Designing a nanobody against NrdH-redoxin

The target is NrdH-redoxin from an Acidimicrobiaceae bacterium: MSDAVHVYWRPGCPFCPILRRGLEKRGIATIEHDIWSDEEAAEVVRSFARGNETVPTVVIGDVGFVNPTAGAIEQYLRDHAPNLFLDT

The starting nanobody, numbered sequentially along its chain: EVQLQASGGGLVQAGGSLRLSCAASGSIFRILSMAWYRQSPGKERELVAKSDDGGLTYADSVKGRFTISNDAAKNTVDLQMNSLKPEDTAVYYCNAHVLTLYRGTPIVARVWGQGTQVTVSS

Predicted structure:
């Protein structure tokens, strides 16, 4: 699993656009996975979300965040992988 | 930080039995799943058995011979391996998804233990 910020979402998820906008404001590059169209992505979410397909879920390496704030993701990245920011 | 320690491997004759144990320690709020994988030389790591809230899962090659069991009081998962075959020879790894905290935020950590060698002689 790469060090990239993987964001798992689905159509109609009310919290997913909020997280996406928060990550964008913080300059955090993401790889996004629609779990309704990608069964492998759904399986990843279930492994981190107690068997449920709870979204948004963020996975970075071996760590999963279920329904996190963008601030929590930013803090984690500043501590562990600051190269994942989209700074210019 | 969460750590897994696997033990119980060794050398056994075909038809014999071994019991592997995996103990989780560290900052654990809840263990969401525990699993055993194995890897033979030149092959990819494969799932052997898993225990989670959805129940138990076994690879087809071990069904009826291996049994996974939990001891929540000790934070351990065991793999009882009966009717062992030379094809079961591998390094066995335990794996867990663990709910813990990072700077006050709940996270799920995927953690691997060190491997334990199982060798089944013909």
């Amino acid at each position: 699993m790469s060090d990239a910020v993987h964001v798992y979402w689905r159509p109609g998820c009310p919290f997913c656009p909020i997280l996406r906008r928060g990550l964008e404001k913080r300059g955090i590059a993401t790889i996004e996975h629609d779990i309704w169209s990608d069964e492998e992505a759904a399986e990843v979410v279930r492994s981190f979300a107690r068997g449920n397909e709870t979204v948004p879920t963020v996975v970075i390496g071996d760590v999963g965040f279920v329904n996190p704030t963008a601030g929590a993701i930013e803090q984690y990245l500043r501590d562990h992988a600051p190269n994942l920011f989209l700074d210019t | 930080e969460v750590q897994l320690q696997a033990s119980g491997g060794g050398l056994v004759q075909a038809g014999g039995s071994l019991r592997l144990s995996c103990a989780a320690s560290g900052s654990i709020f809840r263990i969401l799943s525990m699993a055993w994988y194995r890897q033979s030389p030149g092959k990819e790591r494969e799932l052997v058995a898993k225990s989670d809230d959805g129940g138990l899962t076994y690879a087809d090659s071990v069904k009826g011979r291996f049994t996974i069991s939990n001891d929540a009081a000790k934070n351990t998962v065991d793999l009882q391996m009966n009717s062992l075959k030379p094809e079961d020879t591998a390094v066995y790894y335990c794996n867990a998804h663990v709910l813990t905290l990072y700077r006050g935020t709940p996270i799920v950590a995927r953690v691997w233990g060190q491997g334990t060698q199982v060798t089944v002689s013909s």

Every structure and every effect on binding described here is computed rather than measured.

1. In the binder's CDR2, Asp53 grazes target Arg50. In CDR3, Arg103 and Arg110 form salt bridges with target Asp79 and Asp62, respectively. How do p.Asp53Arg, p.Arg103Leu and p.Arg110Lys together change binding? Prediction: They erode it. No reliable pose emerges. Removing a salt bridge and putting positive charge near Arg50 could both hurt, but their effects cannot be separated.

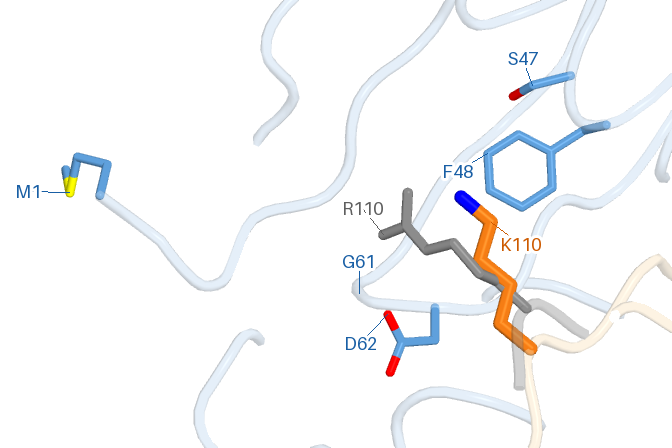
Mutation p.Arg110Lys near target Phe48 and Asp62, with the old side chain gray, the new one orange and target residues blue. Dashes in these pictures mark polar contacts in a single prediction; a bond that most other predictions lack is treated as absent in the text.

2. Binder Ile31, in CDR1, has no steady target contact. Val108, in CDR3, rests on target Phe48 and makes a backbone hydrogen bond with Gly64, while Arg110 pairs with Asp62. Is the mutant with p.Ile31Leu, p.Val108Tyr and p.Arg110His a poorer binder than the current lead, the starting design? Prediction: Yes, a poorer binder. Its placement is uncertain. Tyrosine may be too bulky, and the shorter, mostly neutral histidine may not sustain the salt bridge.

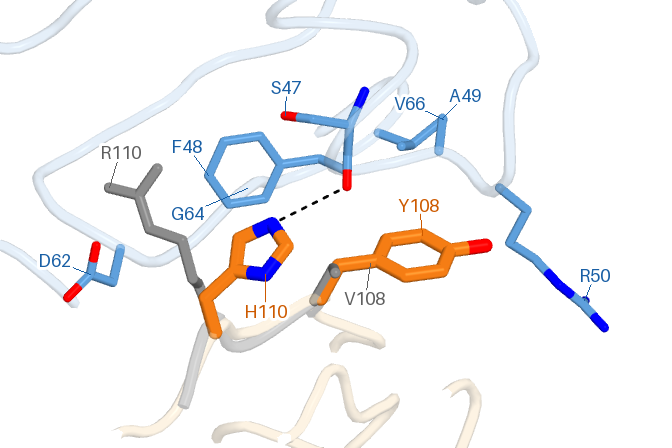
Mutations p.Val108Tyr and p.Arg110His near target Phe48, Asp62 and Gly64.

3. Binder Val108 touches both Phe48, on a target helix, and Gly64, on a strand. What would you expect p.Val108Gly alone to do to binding, if anything? Prediction: Probably weaken it greatly. The model finds no convincing pose. Glycine has no side chain to lay against Phe48, and its flexibility may loosen the backbone pairing.

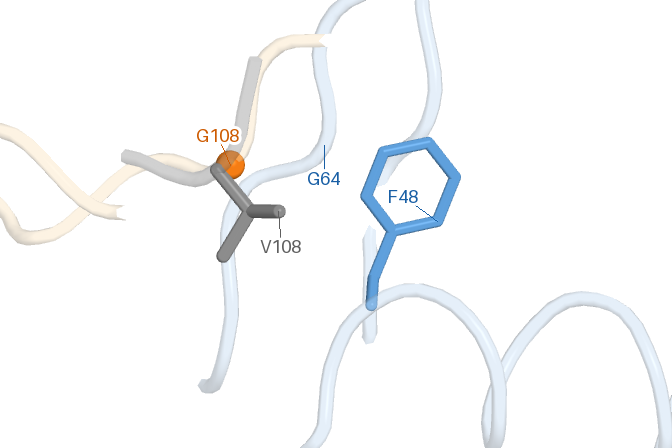
Mutation p.Val108Gly beside target Phe48 and Gly64.

4. Binder Arg103 touches target Gln75 and Asp79, Val108 meets Phe48 and Gly64, and Arg110 meets Phe48 and Asp62. If built, would the mutant with p.Arg103Lys, p.Val108Tyr and p.Arg110His beat the current lead? Prediction: Probably not; it would fall short. No pose is dependable. Lysine keeps the charge at 103, so suspicion falls on the two mutations shared with mutant 2, though neither is isolated.

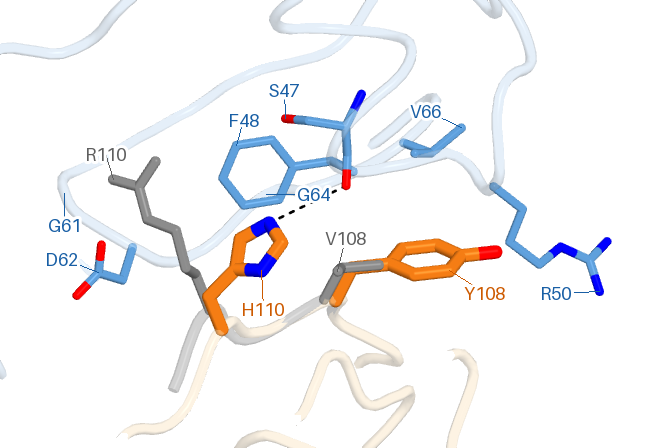
Mutations p.Val108Tyr and p.Arg110His near target Phe48, Gly61 and Asp62.

5. Binder His97, in CDR3, lies against Ser47 and Phe48 on the target helix. How does p.His97Tyr change binding? Prediction: It boosts binding. Tyrosine touches the same residues, and its larger, less polar ring probably covers Phe48 better. This mutant becomes the current lead.

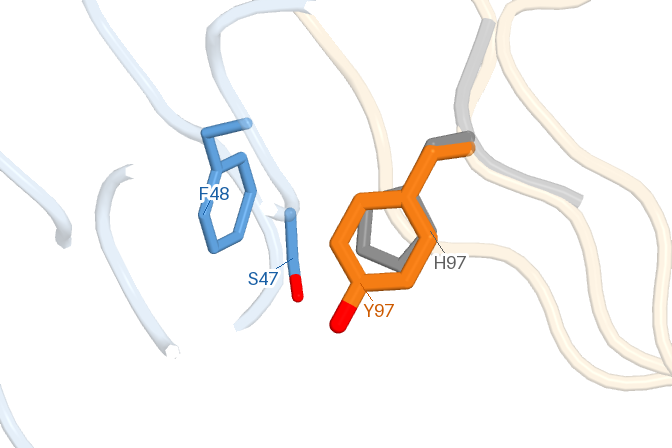
Mutation p.His97Tyr against target Ser47 and Phe48.

6. Binder Tyr97 and Val108 both contact target Phe48, and Ile107 sits on the strand residues Val63 and Phe65. Is the mutant with p.Tyr97Asn, p.Ile107Tyr and p.Val108Lys a poorer binder than the current lead? Prediction: Yes, a much poorer binder. It has no trustworthy pose. Together the mutations bring polarity and charge to a largely hydrophobic patch, which plausibly spoils the packing.

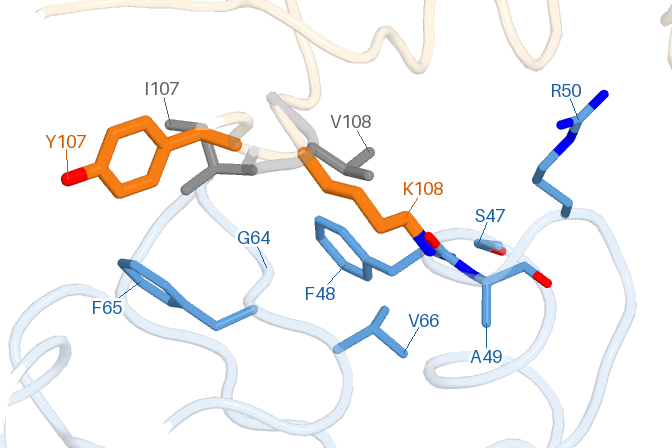
Mutations p.Val108Lys and p.Ile107Tyr, overlaid on the earlier pose, near target Phe48, Gly64 and Phe65.

7. Binder Val108 still lies on target Phe48 and bonds to the Gly64 backbone. What would you expect from p.Val108Thr, which keeps the branched shape but adds a hydroxyl? Prediction: Probably much weaker binding. Threonine retains both contacts and gains a hydrogen bond to the Phe48 backbone, so the contacts do not explain the loss.

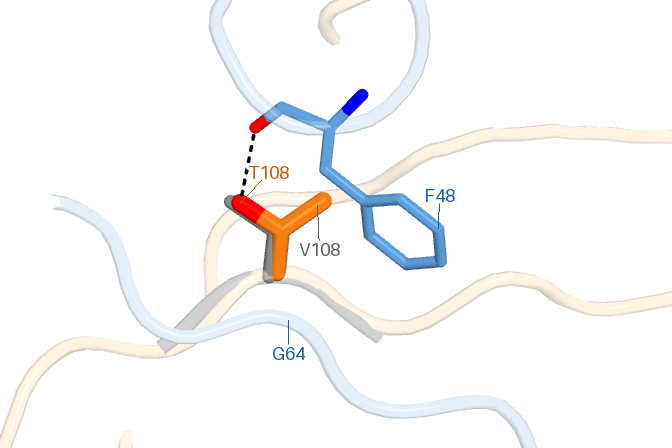
Mutation p.Val108Thr beside target Phe48 and Gly64.

8. Binder Leu32, in CDR1, leans on Arg50 in a target loop, Val108 meets Phe48 and Gly64, and Ala109 just brushes Asp62. Would a mutant with p.Leu32Asp, p.Val108Thr and p.Ala109Ile beat the current lead? Prediction: Most likely, yes. Asp32 forms a salt bridge with Arg50, Thr108 again bonds to the Phe48 backbone, and Ile109 still hardly reaches Asp62. Since threonine alone hurts, the gain presumably depends on one or both companions, perhaps through the new charge pair. All three are carried forward in the current lead.

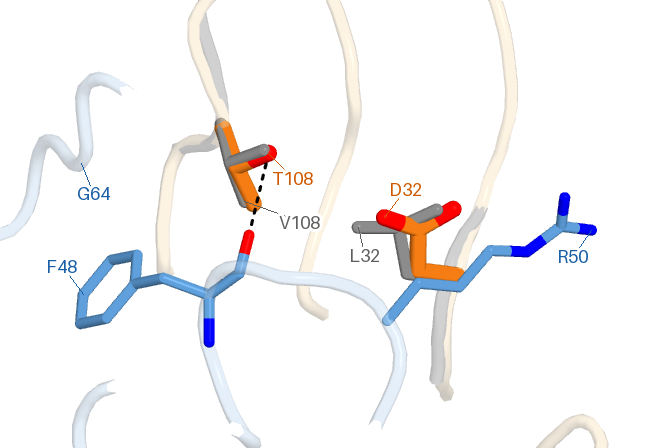
Mutations p.Val108Thr and p.Leu32Asp with target Phe48, Arg50 and Gly64.

9. Binder Asp32 and Asp53 now both form salt bridges with target Arg50. Tyr102, in CDR3, rests on a helix at Tyr76, Asp79 and His80, hydrogen bonding to the last two. How do p.Asp32Tyr, p.Asp53Trp and p.Tyr102Asn change binding? Prediction: They erode it severely. The pose becomes uncertain. Arg50 loses both acidic partners and the helix loses an aromatic one, and either loss could be responsible.

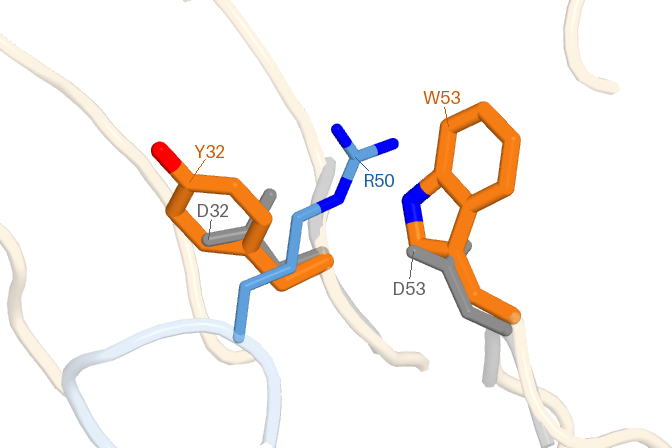
Mutations p.Asp32Tyr and p.Asp53Trp, overlaid on the earlier pose, near target Arg50.

10. Binder Tyr97 covers target Ser47 and Phe48. Is the p.Tyr97Glu mutant a poorer binder than the current lead? Prediction: Yes, far poorer. No clear binding mode remains. Glutamate probably cannot replace the ring's packing, and shielding its charge from water beside Phe48 would be costly.

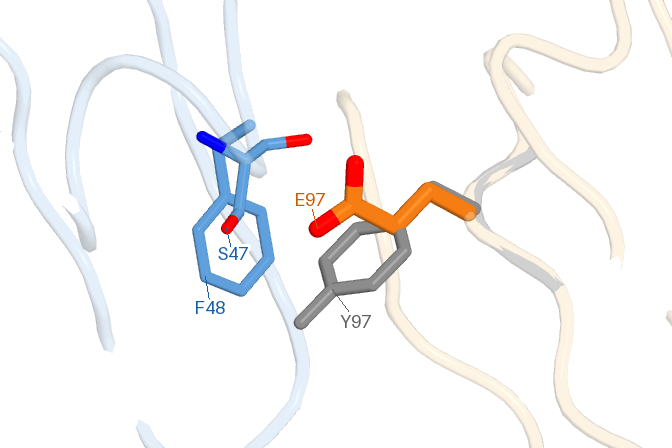
Mutation p.Tyr97Glu, overlaid on the earlier pose, beside target Ser47 and Phe48.

11. Binder Asp53 pairs with target Arg50, and Tyr97 covers Ser47 and Phe48. Arg110 touches Phe48, bonds to the Gly61 backbone, and holds Asp62 by both backbone and salt bridge. What would you expect p.Asp53Leu, p.Tyr97Ala and p.Arg110Leu to do to binding? Prediction: Probably weaken it sharply. Leu53 merely rests on Arg50, and Ala97 scarcely reaches Ser47. Leu110 keeps only the Phe48 contact and the backbone bond to Asp62. Lost salt bridges and lost ring packing may both contribute.

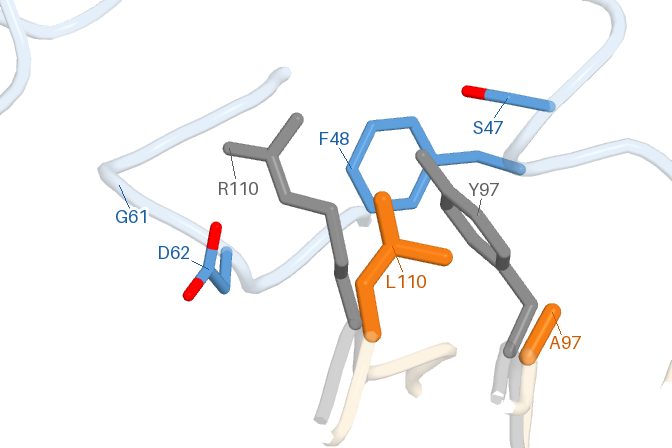
Mutations p.Arg110Leu and p.Tyr97Ala near target Ser47, Phe48, Gly61 and Asp62.

12. Binder Asp53 makes a salt bridge with target Arg50. If built, would the p.Asp53Gln mutant beat the current lead? Prediction: Probably not; they would be about even. Glutamine lies against Arg50 and hydrogen bonds to it, which apparently suffices while Asp32 supplies a negative charge. Asp53 stays.

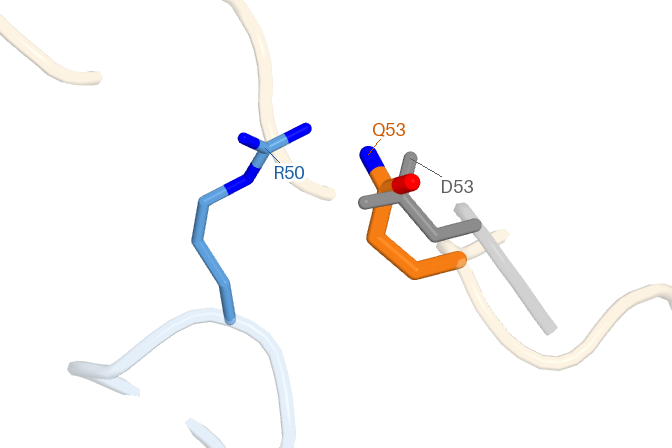
Mutation p.Asp53Gln beside target Arg50.

13. Binder Arg110 engages target Phe48, Gly61 and Asp62. How does p.Arg110Met change binding? Prediction: It erodes binding badly. The nanobody cannot be placed with confidence. Methionine is long and flexible too, so the loss suggests that arginine's charged, hydrogen-bonding tip is what matters.

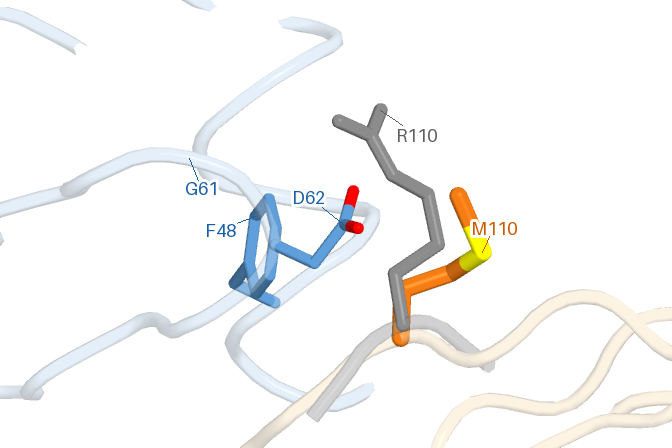
Mutation p.Arg110Met, overlaid on the earlier pose, near target Phe48, Gly61 and Asp62.

14. Binder Tyr97 sets its ring against target Ser47 and Phe48. Is the p.Tyr97Phe mutant a poorer binder than the current lead? Prediction: No, a roughly equivalent binder. Phenylalanine keeps both contacts, suggesting that the ring does the work and the hydroxyl is dispensable. Tyr97 stays.

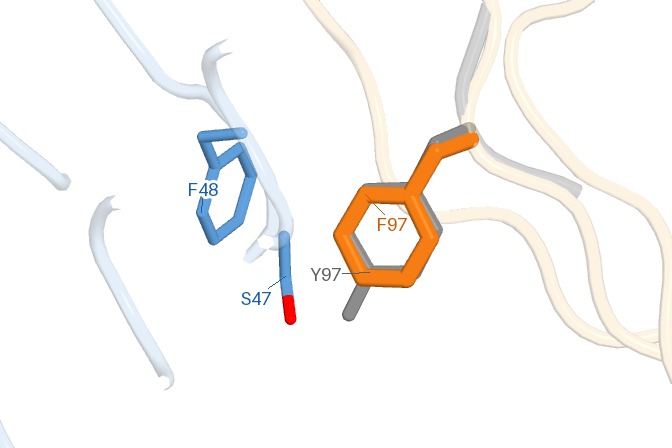
Mutation p.Tyr97Phe against target Ser47 and Phe48.

15. Binder Ile109 only skims target Asp62. What would you expect p.Ile109Gly to do to binding, if anything? Prediction: Probably weaken it greatly. No dependable pose is found. So slight a contact cannot explain this, but glycine may loosen the CDR3 backbone between Thr108 and Arg110, which both bond to the target.

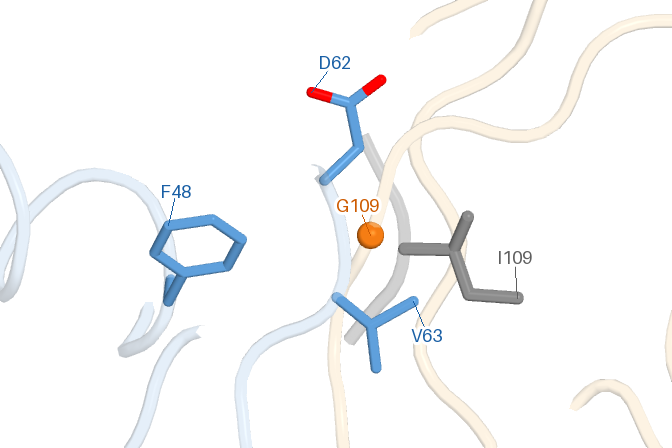
Mutation p.Ile109Gly near target Phe48, Asp62 and Val63.

16. Binder Asp53 pairs with target Arg50, Tyr97 covers Ser47 and Phe48, and Arg110 pairs with Asp62. Would a mutant with p.Asp53Gln, p.Tyr97Ala and p.Arg110Tyr beat the current lead? Prediction: Probably not; it would fall far short. Its pose is unresolved. Gln53 is tolerated alone, so the missing ring at 97 and missing charge at 110 are the likelier causes.

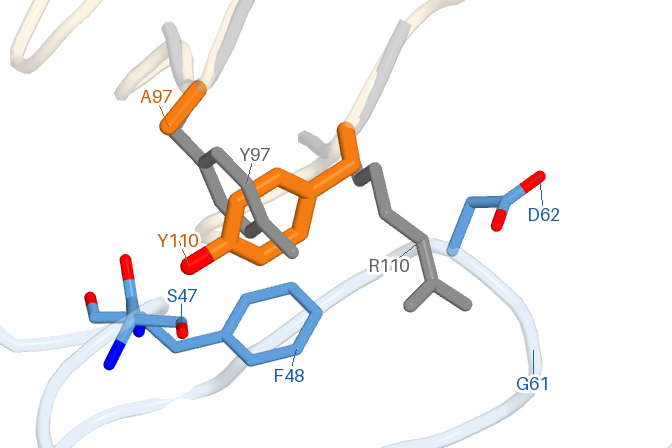
Mutations p.Arg110Tyr and p.Tyr97Ala, overlaid on the earlier pose, near target Ser47, Phe48 and Asp62.

17. Binder Arg30, in CDR1, lies against target Arg50, bringing two positive charges close together. How does p.Arg30Ile change binding? Prediction: It erodes binding severely. No credible pose survives, although the like-charge pairing is removed. The contacts offer little explanation; perhaps Arg30 packs usefully or supports the shape of its loop.

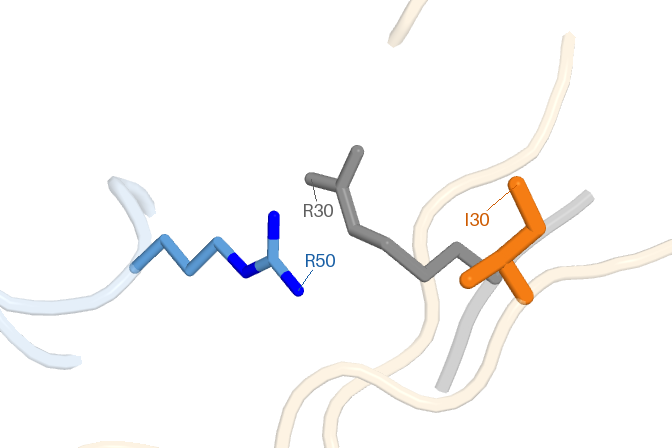
Mutation p.Arg30Ile, overlaid on the earlier pose, beside target Arg50.

The best design overall is mutant 8, carrying p.Leu32Asp, p.His97Tyr, p.Val108Thr and p.Ala109Ile: EVQLQASGGGLVQAGGSLRLSCAASGSIFRIDSMAWYRQSPGKERELVAKSDDGGLTYADSVKGRFTISNDAAKNTVDLQMNSLKPEDTAVYYCNAYVLTLYRGTPITIRVWGQGTQVTVSS

It is predicted to bind far better than the starting nanobody, with moderate confidence in the modelled interface.

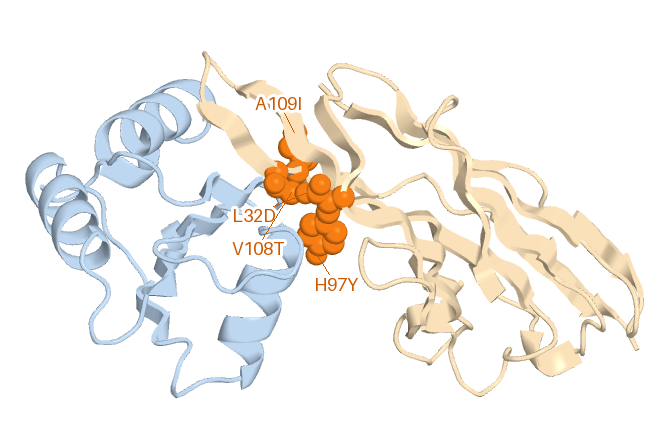
The whole final complex, with the target pale blue, the binder pale orange and side chains that differ from the start as orange spheres.

What does this target want from a binder? The predictions favor a CDR3 whose backbone pairs with target Asp62 and Gly64, with tyrosine or phenylalanine at binder position 97 against Phe48 and arginine at 110 for Asp62. Position 108 suits a small branched residue, with threonine favored only alongside Asp32 and Ile109. Around target Arg50, they favor Asp32 as part of that combination, aspartate or glutamine at 53, and keeping Arg30. Binder Ile107 on the target's strand, and Tyr102 and Arg103 on its Asp79 helix, complete the interface, though none is tested alone.

The predictions argue against glycine at 108 or 109, glutamate at 97 and a neutral side chain at 110. They also caution against assuming that an added hydrogen bond or a removed like charge must help.